Engineer: A tyrosine sits on a strand of our target, a phosphoesterase from an Erysipelotrichia bacterium, at a site that mixes hydrophobic and acidic residues. The binder is a nanobody, numbered sequentially rather than by an antibody scheme.

The target sequence is: MVNYTKIVVMSDSHGYSGNVYFVMDKEKDAHYMFHLGDVCDWPDIFDDLVIIKGNNDYFDLPDKIVTEIAGLRFFLIHSHRQSGFNLKNRLVDLAKENDCDIVLYGHTHMYNDEFVDGIRLLNPGSLYYNRDRSDIGYMIIEIFDDKKYTVTRKFL

The starting nanobody is: QVQLVESGGGSVQAGGSLRLSCAASGRVSFLNEFAWFRQAPGKERENVAVINTLLGKTYYAESVKGRFTISRDNAKNTVYLQMNSLKPEDTAVYYCAARRLSFRLKTSEDKYKYWGQGTQVTVSS

In silico complex, binder last:
Amino acid sequence: MVNYTKIVVMSDSHGYSGNVYFVMDKEKDAHYMFHLGDVCDWPDIFDDLVIIKGNNDYFDLPDKIVTEIAGLRFFLIHSHRQSGFNLKNRLVDLAKENDCDIVLYGHTHMYNDEFVDGIRLLNPGSLYYNRDRSDIGYMIIEIFDDKKYTVTRKFL
Amino acid sequence: QVQLVESGGGSVQAGGSLRLSCAASGRVSFLNEFAWFRQAPGKERENVAVINTLLGKTYYAESVKGRFTISRDNAKNTVYLQMNSLKPEDTAVYYCAARRLSFRLKTSEDKYKYWGQGTQVTVSS
């Protein structure tokens, strides 16, 4: 009767693949695992990880993903091509163009969780180095019945 | 804890149609990439089709392109293979296989972790 979906979101590990493996092992009960770009390692070494292409990735990876999970529509992008002073407005425009509720993005090395014009913008920060000097970490999204969900920041 | 169960196999005359089903049960929400493989007597197992709804992509082996269609019903966790214009050379045991997606479609059998037991398709002249 109770439905539950767990999503792990990480980003910007920049070749520190041991940190990626650590998160994947710690959260191995998750239904989805996303890496939002700049993995900077051979993508084939990661089983069961969905990887978005970052600006420092040279392999054939998707530039974006639009998907529906448990009734919520997600837009996944690294955002390096949208960066600048209009980043958040550009992300909101992409979400609206794709009927998405939530944007998962990386690149900035800054944790973010905010609503802009009805769209939730989520950045898990970096698994390598955060510009605000916070500890390296990742994000867990837990979706329950009736589309209620929580977002939790986790640290290594 | 993941089970894949194929159904819909059988005998049909050349030019006919069959629809195979692969029901996935257990902890299956991770499974975003499904494939059909087939093995004819005396031959190696070969990929027939792949579907990945997360990437929005499908793949078909050249020998079945235009005749077979792979699809998925996400609500039922069931994958289908619609086989039209069947030929005697399509005779084989058909296997459903699944994996969690890494970053792009895989057609090699060693990349698939979960397998059904197979269903026989026989196409007579």
């Amino acid at each position: 009767m109770v439905n539950y979906t767990k999503i792990v979101v990480m980003s910007d590990s920049h070749g520190y693949s041991g940190n990626v493996y650590f998160v994947m092992d710690k959260e191995k009960d998750a239904h989805y695992m996303f890496h939002l770009g700049d993995v900077c390692d051979w993508p084939d070494i990661f089983d069961d990880l969905v990887i978005i292409k970052g600006n420092n990735d040279y392999f054939d990876l998707p530039d974006k993903i639009v998907t529906e999970i448990a009734g919520l529509r997600f837009f996944l992008i690294h955002s390096h091509r949208q960066s600048g002073f209009n980043l958040k407005n550009r992300l909101v425009d992409l979400a609206k163009e794709n009927d998405c509720d939530i944007v998962l993005y990386g690149h900035t090395h800054m944790y973010n969780d905010e609503f802009v014009d009805g769209i939730r913008l989520l950045n898990p920060g970096s698994l390598y180095y955060n510009r605000d000097r916070s500890d390296i970490g990742y994000m867990i999204i837990e979706i329950f019945d009736d589309k209620k969900y929580t977002v939790t920041r986790k640290f290594l | 804890q993941v089970q894949l169960v194929e159904s819909g196999g059988g005998s049909v005359q050349a030019g006919g149609s069959l629809r195979l089903s692969c029901a996935a049960s257990g902890r299956v929400s991770f499974l975003n990439e499904f494939a059909w493989f087939r093995q004819a007597p005396g031959k190696e197992r070969e990929n027939v089709a792949v579907i990945n709804t997360l990437l929005g992509k499908t793949y078909y082996a050249e020998s079945v392109k235009g005749r077979f269609t792979i699809s998925r019903d996400n609500a039922k966790n069931t994958v289908y293979l619609q086989m039209n214009s069947l030929k005697p050379e399509d005779t084989a045991v058909y296997y459903c296989a699944a994996r969690r997606l890494s970053f792009r479609l895989k057609t090699s059998e060693d990349k698939y972790k979960y397998w059904g037991q197979g269903t026989q398709v026989t196409v007579s002249s």

How do they meet?

Analyst: Every structure and every gain or loss in binding here is computed, and none has been checked by measurement. The binder's CDR1 rests Phe30 against target His31. In CDR2, Leu54 and Leu55 cover a patch formed by target Val50, Ile65 and Thr67, while CDR3 reaches target Val50, Asp44 and Asp48.

Engineer: What happens with Ser102 to Arg, Phe103 to Met and Lys113 to Trp, all in CDR3?

Analyst: The design is predicted to bind more weakly. Originally, Phe103 lies against target Pro43, Asp44 and Leu61, Ser102 grazes the surface, and Lys113 has no lasting contact. The variant cannot be placed reliably, so the cause is unclear.

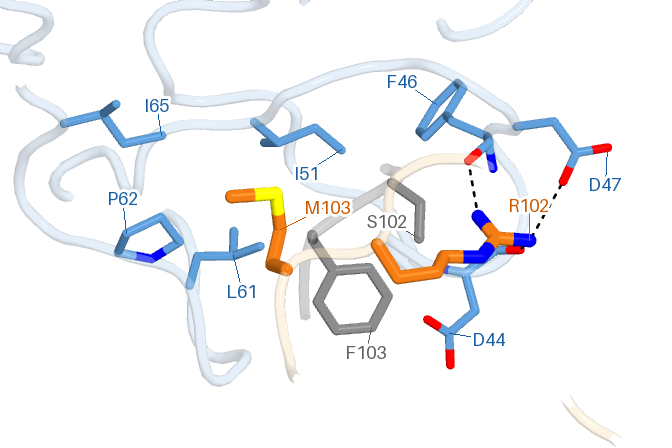
Phe103 to Met and Ser102 to Arg are shown near target Asp44 and Leu61, with old side chains gray, new ones orange and target residues blue. In every panel, a dashed line is a polar contact in that particular model; only those that persist from model to model count as bonds in the text.

Engineer: And Ser29 to Ala with Phe30 to Gly, in CDR1?

Analyst: That pair comes out ahead in the prediction and becomes the baseline. Gly30 gives up the ring's packing against target His31, while Ala29 settles against that histidine, which serine only brushed. Removing bulk may let the methyl group approach, though neither substitution is tested alone.

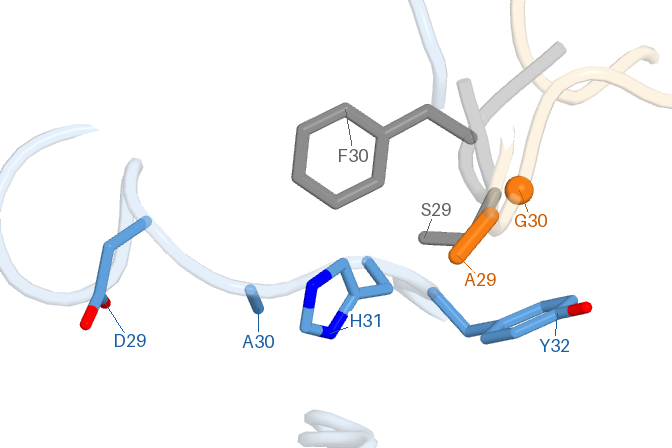
Phe30 to Gly and Ser29 to Ala appear beside target His31 and Tyr32.

Engineer: What about Phe103 to Ser alone?

Analyst: Predicted binding is about the same, so the baseline stays. Serine loses the ring's contacts with target Pro43, Asp44 and Leu61, but still touches Ile51 and hydrogen bonds to its backbone. Binder Arg104 picks up Pro43, so gains and losses may cancel.

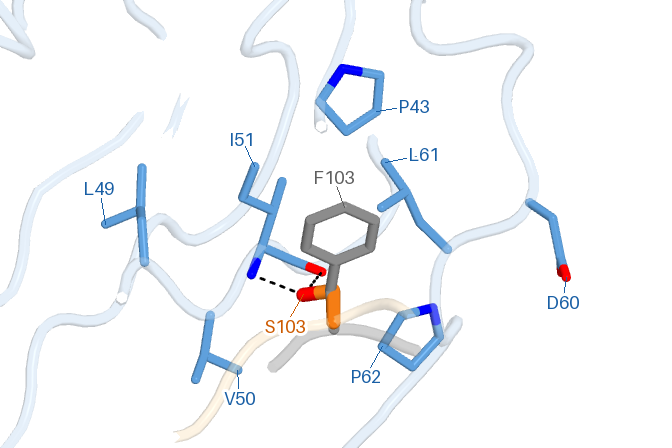
Phe103 to Ser is shown with target Pro43, Ile51 and Leu61.

Engineer: How do Arg27 to Ser, Gly30 to Ser and Lys106 to Asn fare?

Analyst: They come out roughly level in the prediction and are not kept. Position 27 loses its hydrogen bonds to the target backbone at Asp29 and Ala30, and position 106 its salt bridge to target Asp44. Ser30 may compensate by bonding to the backbone of target His31 and leaning on Tyr32.

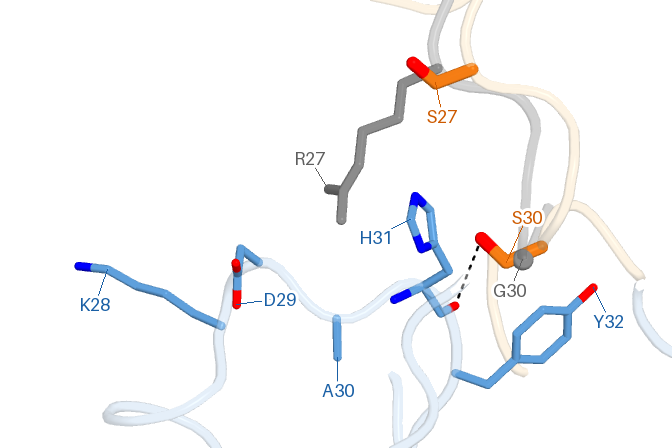
Gly30 to Ser and Arg27 to Ser appear with target Asp29 through Tyr32.

Engineer: Take Leu54 to Gln in CDR2, with Leu101 to Phe in CDR3.

Analyst: Together they are expected to reduce affinity. Both leucines contact target Val50, with Leu54 also reaching Ile65 and Thr67. A polar amide or a bulky ring might suit that largely hydrophobic surface poorly, but there is no dependable model of the new contacts.

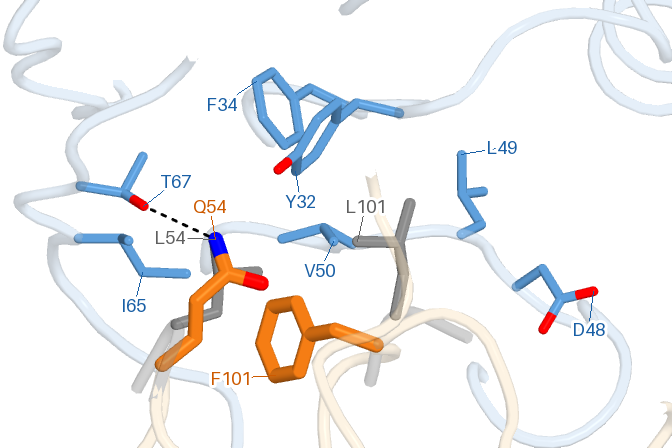
Leu101 to Phe and Leu54 to Gln are drawn around target Tyr32, Val50 and Ile65.

Engineer: What of Arg27 to Tyr, Arg100 to Glu and Arg104 to His?

Analyst: That design falls far behind in the prediction. In the baseline, Arg27 and Arg100 hydrogen bond to the target backbone around Ala30, and Arg104 pairs with target Asp44. The new arrangement is uncertain, but removing three positive charges and putting glutamate near target Asp48 plausibly disfavors this acidic surface.

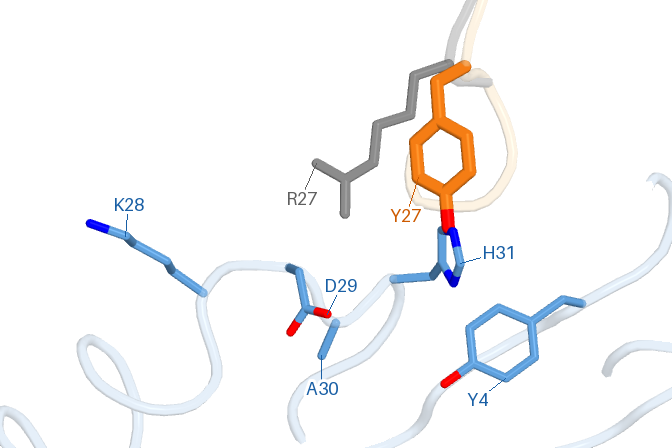
Arg27 to Tyr is overlaid on the earlier pose, near target Asp29, Ala30 and His31.

Engineer: And Leu54 to Tyr with Leu101 to Met?

Analyst: It is predicted to bind much more weakly. The two leucines around target Val50 give way to a larger ring and a longer, flexible chain. Poor fit is possible, although no trustworthy pose emerges to show it.

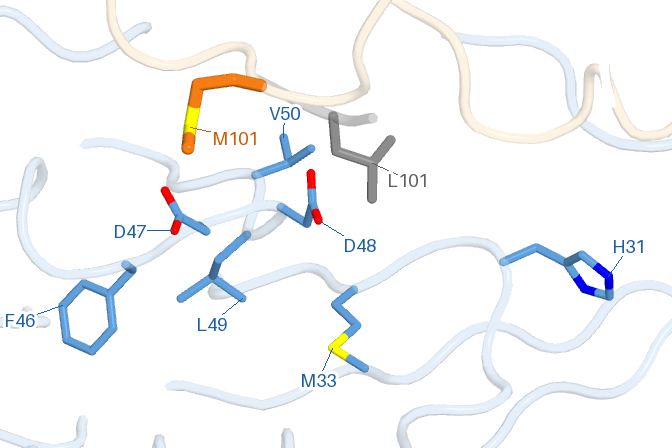
Leu101 to Met is shown with target Met33, Asp48 and Val50.

Engineer: What does Leu101 to Pro do by itself?

Analyst: It is expected to enhance affinity, and it joins the baseline. Leucine touches target Tyr32, Met33, Asp48 and Val50, whereas proline keeps only Val50. However, binder Asn32 now hydrogen bonds to target Tyr32, and both Asn32 and Leu54 press against that ring. Proline is compact and restricts the backbone, which may help these neighboring loops close in.

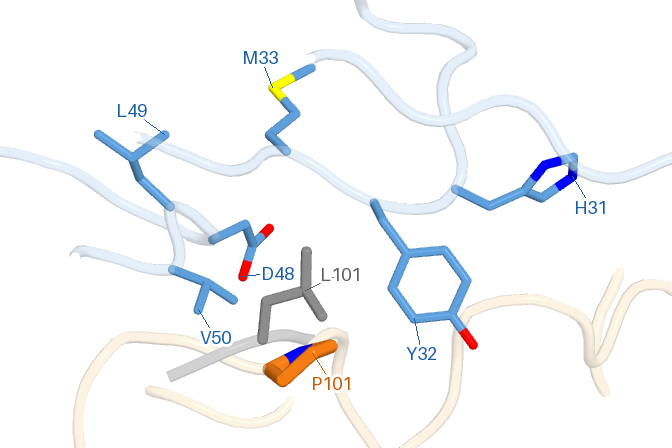
Leu101 to Pro appears among target Tyr32, Met33, Asp48 and Val50.

Engineer: Consider Gly30 to Asn, Leu55 to Thr and Pro101 to Gly.

Analyst: The prediction puts this far behind, with no reliable placement. The baseline has Leu55 on target Ile65 and Pro101 on target Val50, while Gly30 makes little contact. Lost hydrophobic surface and a floppier CDR3 are both plausible causes.

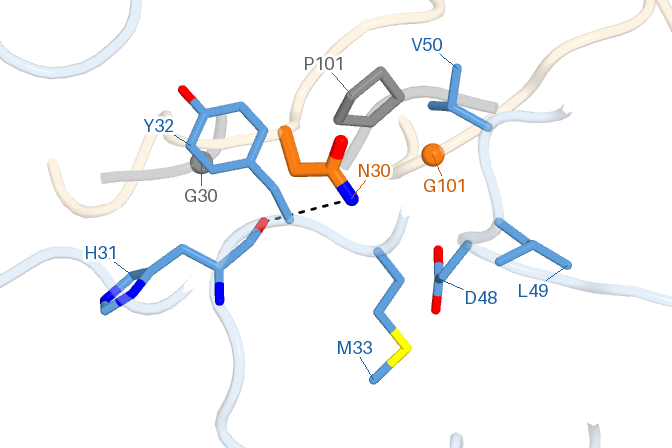
Gly30 to Asn and Pro101 to Gly are drawn with target His31, Tyr32 and Val50.

Engineer: How about Pro101 to Lys with Lys106 to Asn?

Analyst: A large drop in affinity is expected. The proline on target Val50 and the lysine paired with target Asp44 are both replaced, and the new contacts are unresolved. Asn106 appears earlier in a neutral combination, so suspicion leans toward the charged Lys101, without proof.

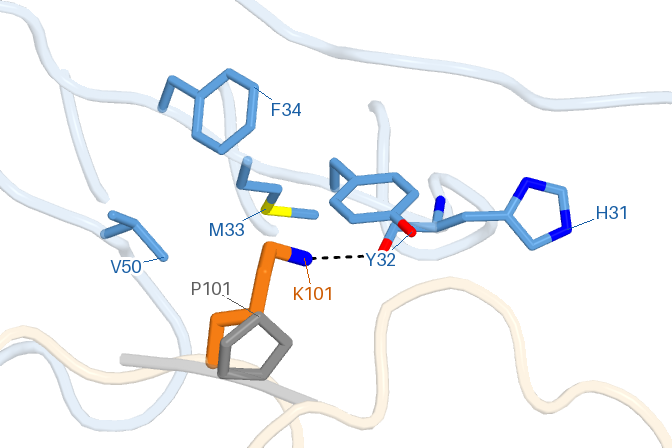
Pro101 to Lys is shown near target Tyr32, Phe34 and Val50.

Engineer: And Leu54 to Gln, Ser102 to Thr and Phe103 to Trp?

Analyst: Much weaker binding is predicted. Thr102 and Trp103 make hydrogen bonds to the target backbone at Leu49 and Pro43, and tryptophan retains phenylalanine's packing partners. But Gln54 loses target Val50 and Ile65, and binder Asn32 no longer rests against target Tyr32. The lost packing may outweigh the new bonds.

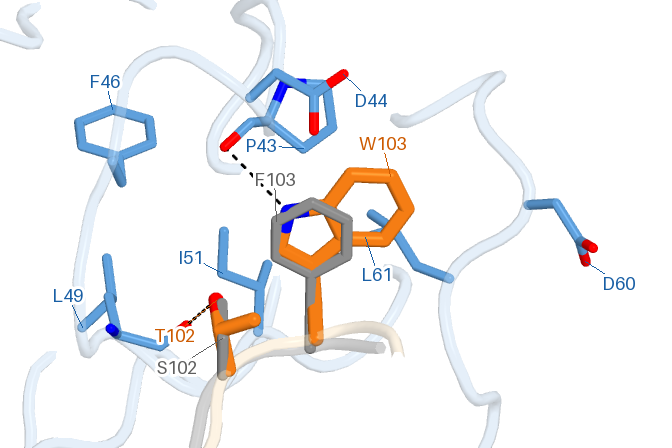
Phe103 to Trp and Ser102 to Thr appear with target Pro43, Leu49 and Ile51.

Engineer: What about Asn32 to Asp, Leu54 to Val and Phe103 to Ser?

Analyst: This design is predicted to bind more tightly, and all three enter the baseline. Asp32 preserves the hydrogen bond and packing with target Tyr32. Val54 keeps target Tyr32 and Val50 while releasing Phe34, Ile65 and Thr67. Ser103 retains a backbone bond to target Leu49 and adds a bond to the Ile51 backbone. Binder Arg100 and Arg104 also gain bonds to the target backbone, at Lys28 and Asp60. Smaller side chains may let the loops seat better, but Ser103 alone is neutral earlier, and no single substitution can take the credit.

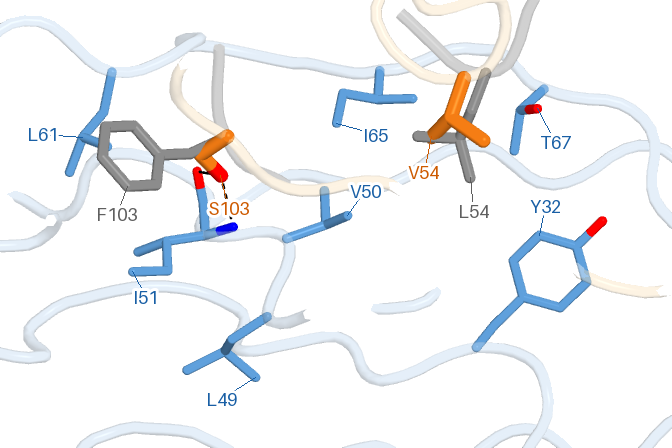
Phe103 to Ser and Leu54 to Val are drawn with target Tyr32, Leu49, Val50 and Ile51.

Engineer: How do Gly30 to Leu, Leu55 to Arg and Arg100 to Tyr compare?

Analyst: They come out far behind in the prediction, and the binder sits differently. Leu30 takes over the target patch around Val50 and Ile65, while Arg55 leaves Ile65 and only skims Asp60. Tyr100 touches target Tyr32 and Asp48 but lacks arginine's salt bridge and backbone bonds. Losing those anchors may contribute to the shift.

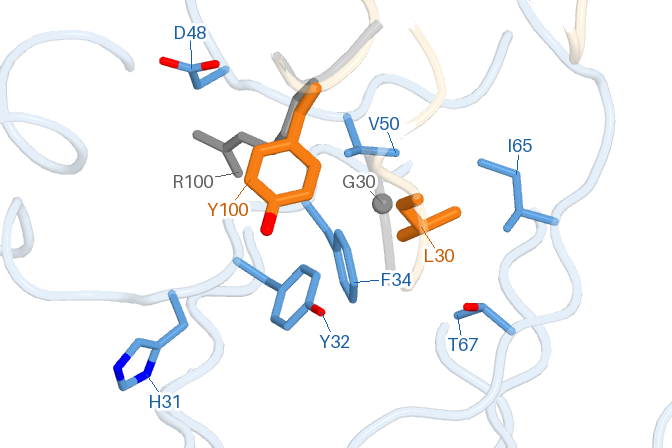
Arg100 to Tyr and Gly30 to Leu appear near target Tyr32, Asp48 and Val50, with the old binder overlaid on the variant's pose.

Engineer: What does the binder's Asp32 to Tyr do?

Analyst: It is expected to reduce affinity sharply. The new ring still contacts target Tyr32, but the hydrogen bond disappears, as does the packing of binder Ala29 on target His31. This lone substitution suggests that a small hydrogen bond acceptor suits the target's tyrosine better than another ring.

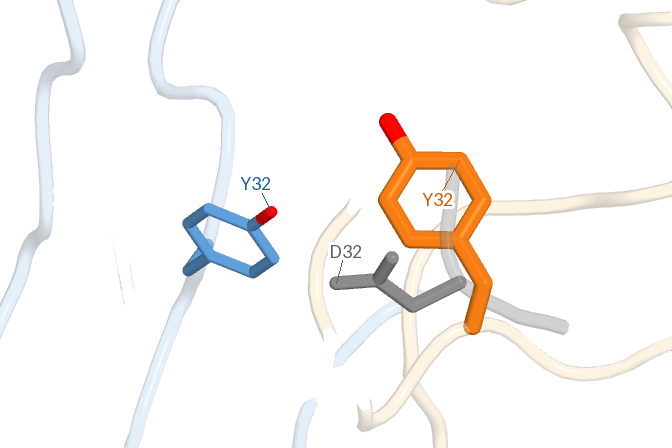
Binder Asp32 to Tyr is shown beside target Tyr32.

Engineer: And Ala29 to Phe?

Analyst: Weaker binding is predicted, so alanine stays. Phenylalanine keeps the contact with target His31 and adds Asn3, so the contacts alone do not explain the loss.

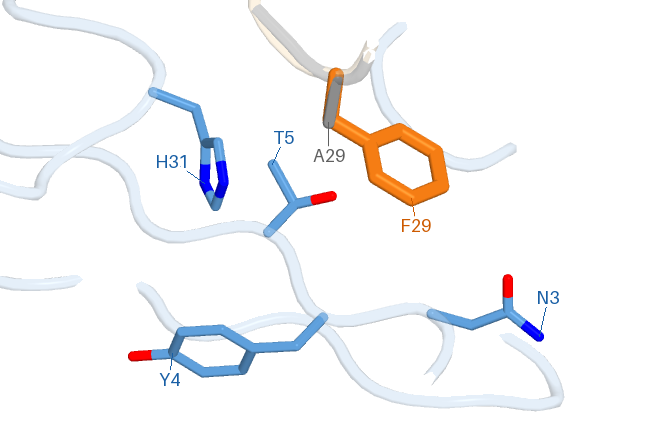
Ala29 to Phe is drawn with target Asn3 and His31.

Engineer: What about Arg104 to Lys?

Analyst: Expected affinity is essentially unchanged, and arginine stays. Lysine touches target Asp44 but loses the salt bridge, along with the contacts to Pro43 and Asp60. A new bridge from binder Lys106 to target Asp47 may offset that.

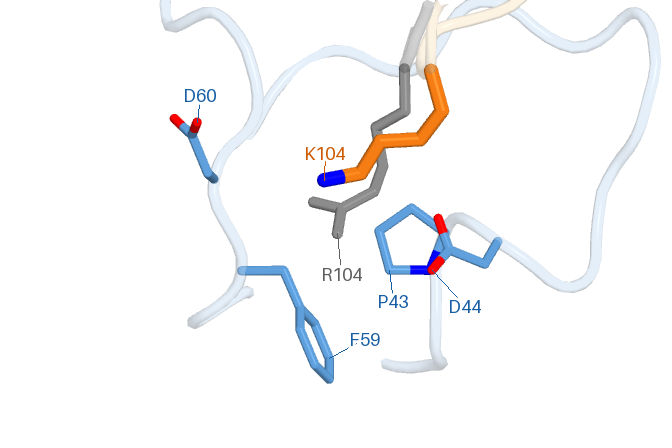
Arg104 to Lys appears with target Pro43, Asp44 and Asp60.

Engineer: Which design is best overall?

Analyst: The one carrying Ser29 to Ala, Phe30 to Gly, Asn32 to Asp, Leu54 to Val, Leu101 to Pro and Phe103 to Ser. It is predicted to bind far more tightly than the start, with a confidently modelled interface.

Its sequence is: QVQLVESGGGSVQAGGSLRLSCAASGRVAGLDEFAWFRQAPGKERENVAVINTVLGKTYYAESVKGRFTISRDNAKNTVYLQMNSLKPEDTAVYYCAARRPSSRLKTSEDKYKYWGQGTQVTVSS

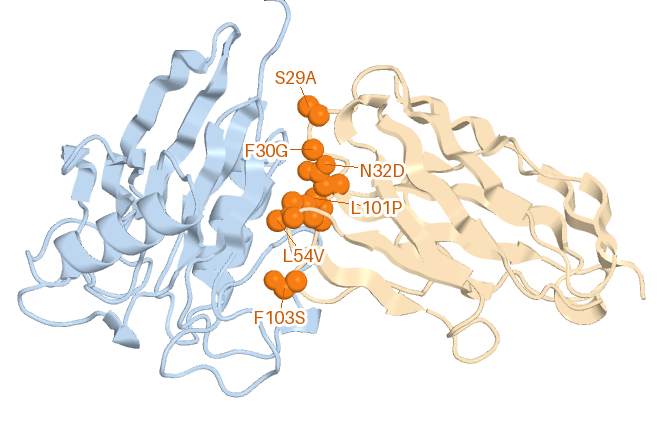
The whole final complex shows the target in pale blue and the binder in pale orange, with side chains that differ from the start as orange spheres.

Engineer: So what does this target want from a binder?

Analyst: The predictions favor compact residues around target Tyr32 and Val50: a small hydrogen bond acceptor at binder position 32, an aliphatic side chain at 54 and proline at 101, with Leu55 covering target Ile65. They also favor small residues at 29 and 30, near target His31. Position 103 needs no ring, since serine can bond to the target backbone.

Positive charge appears to suit the acidic residues, with binder Arg99 and Arg100 pairing with target Asp48, Arg104 with Asp44, and Lys111 with Asp47.

The clearest things to avoid are aromatic rings at binder positions 29 and 32. Designs with glutamine or tyrosine at 54, glycine or lysine at 101, or a replacement for Arg100 also fall behind in the predictions, though that evidence comes only from combined substitutions.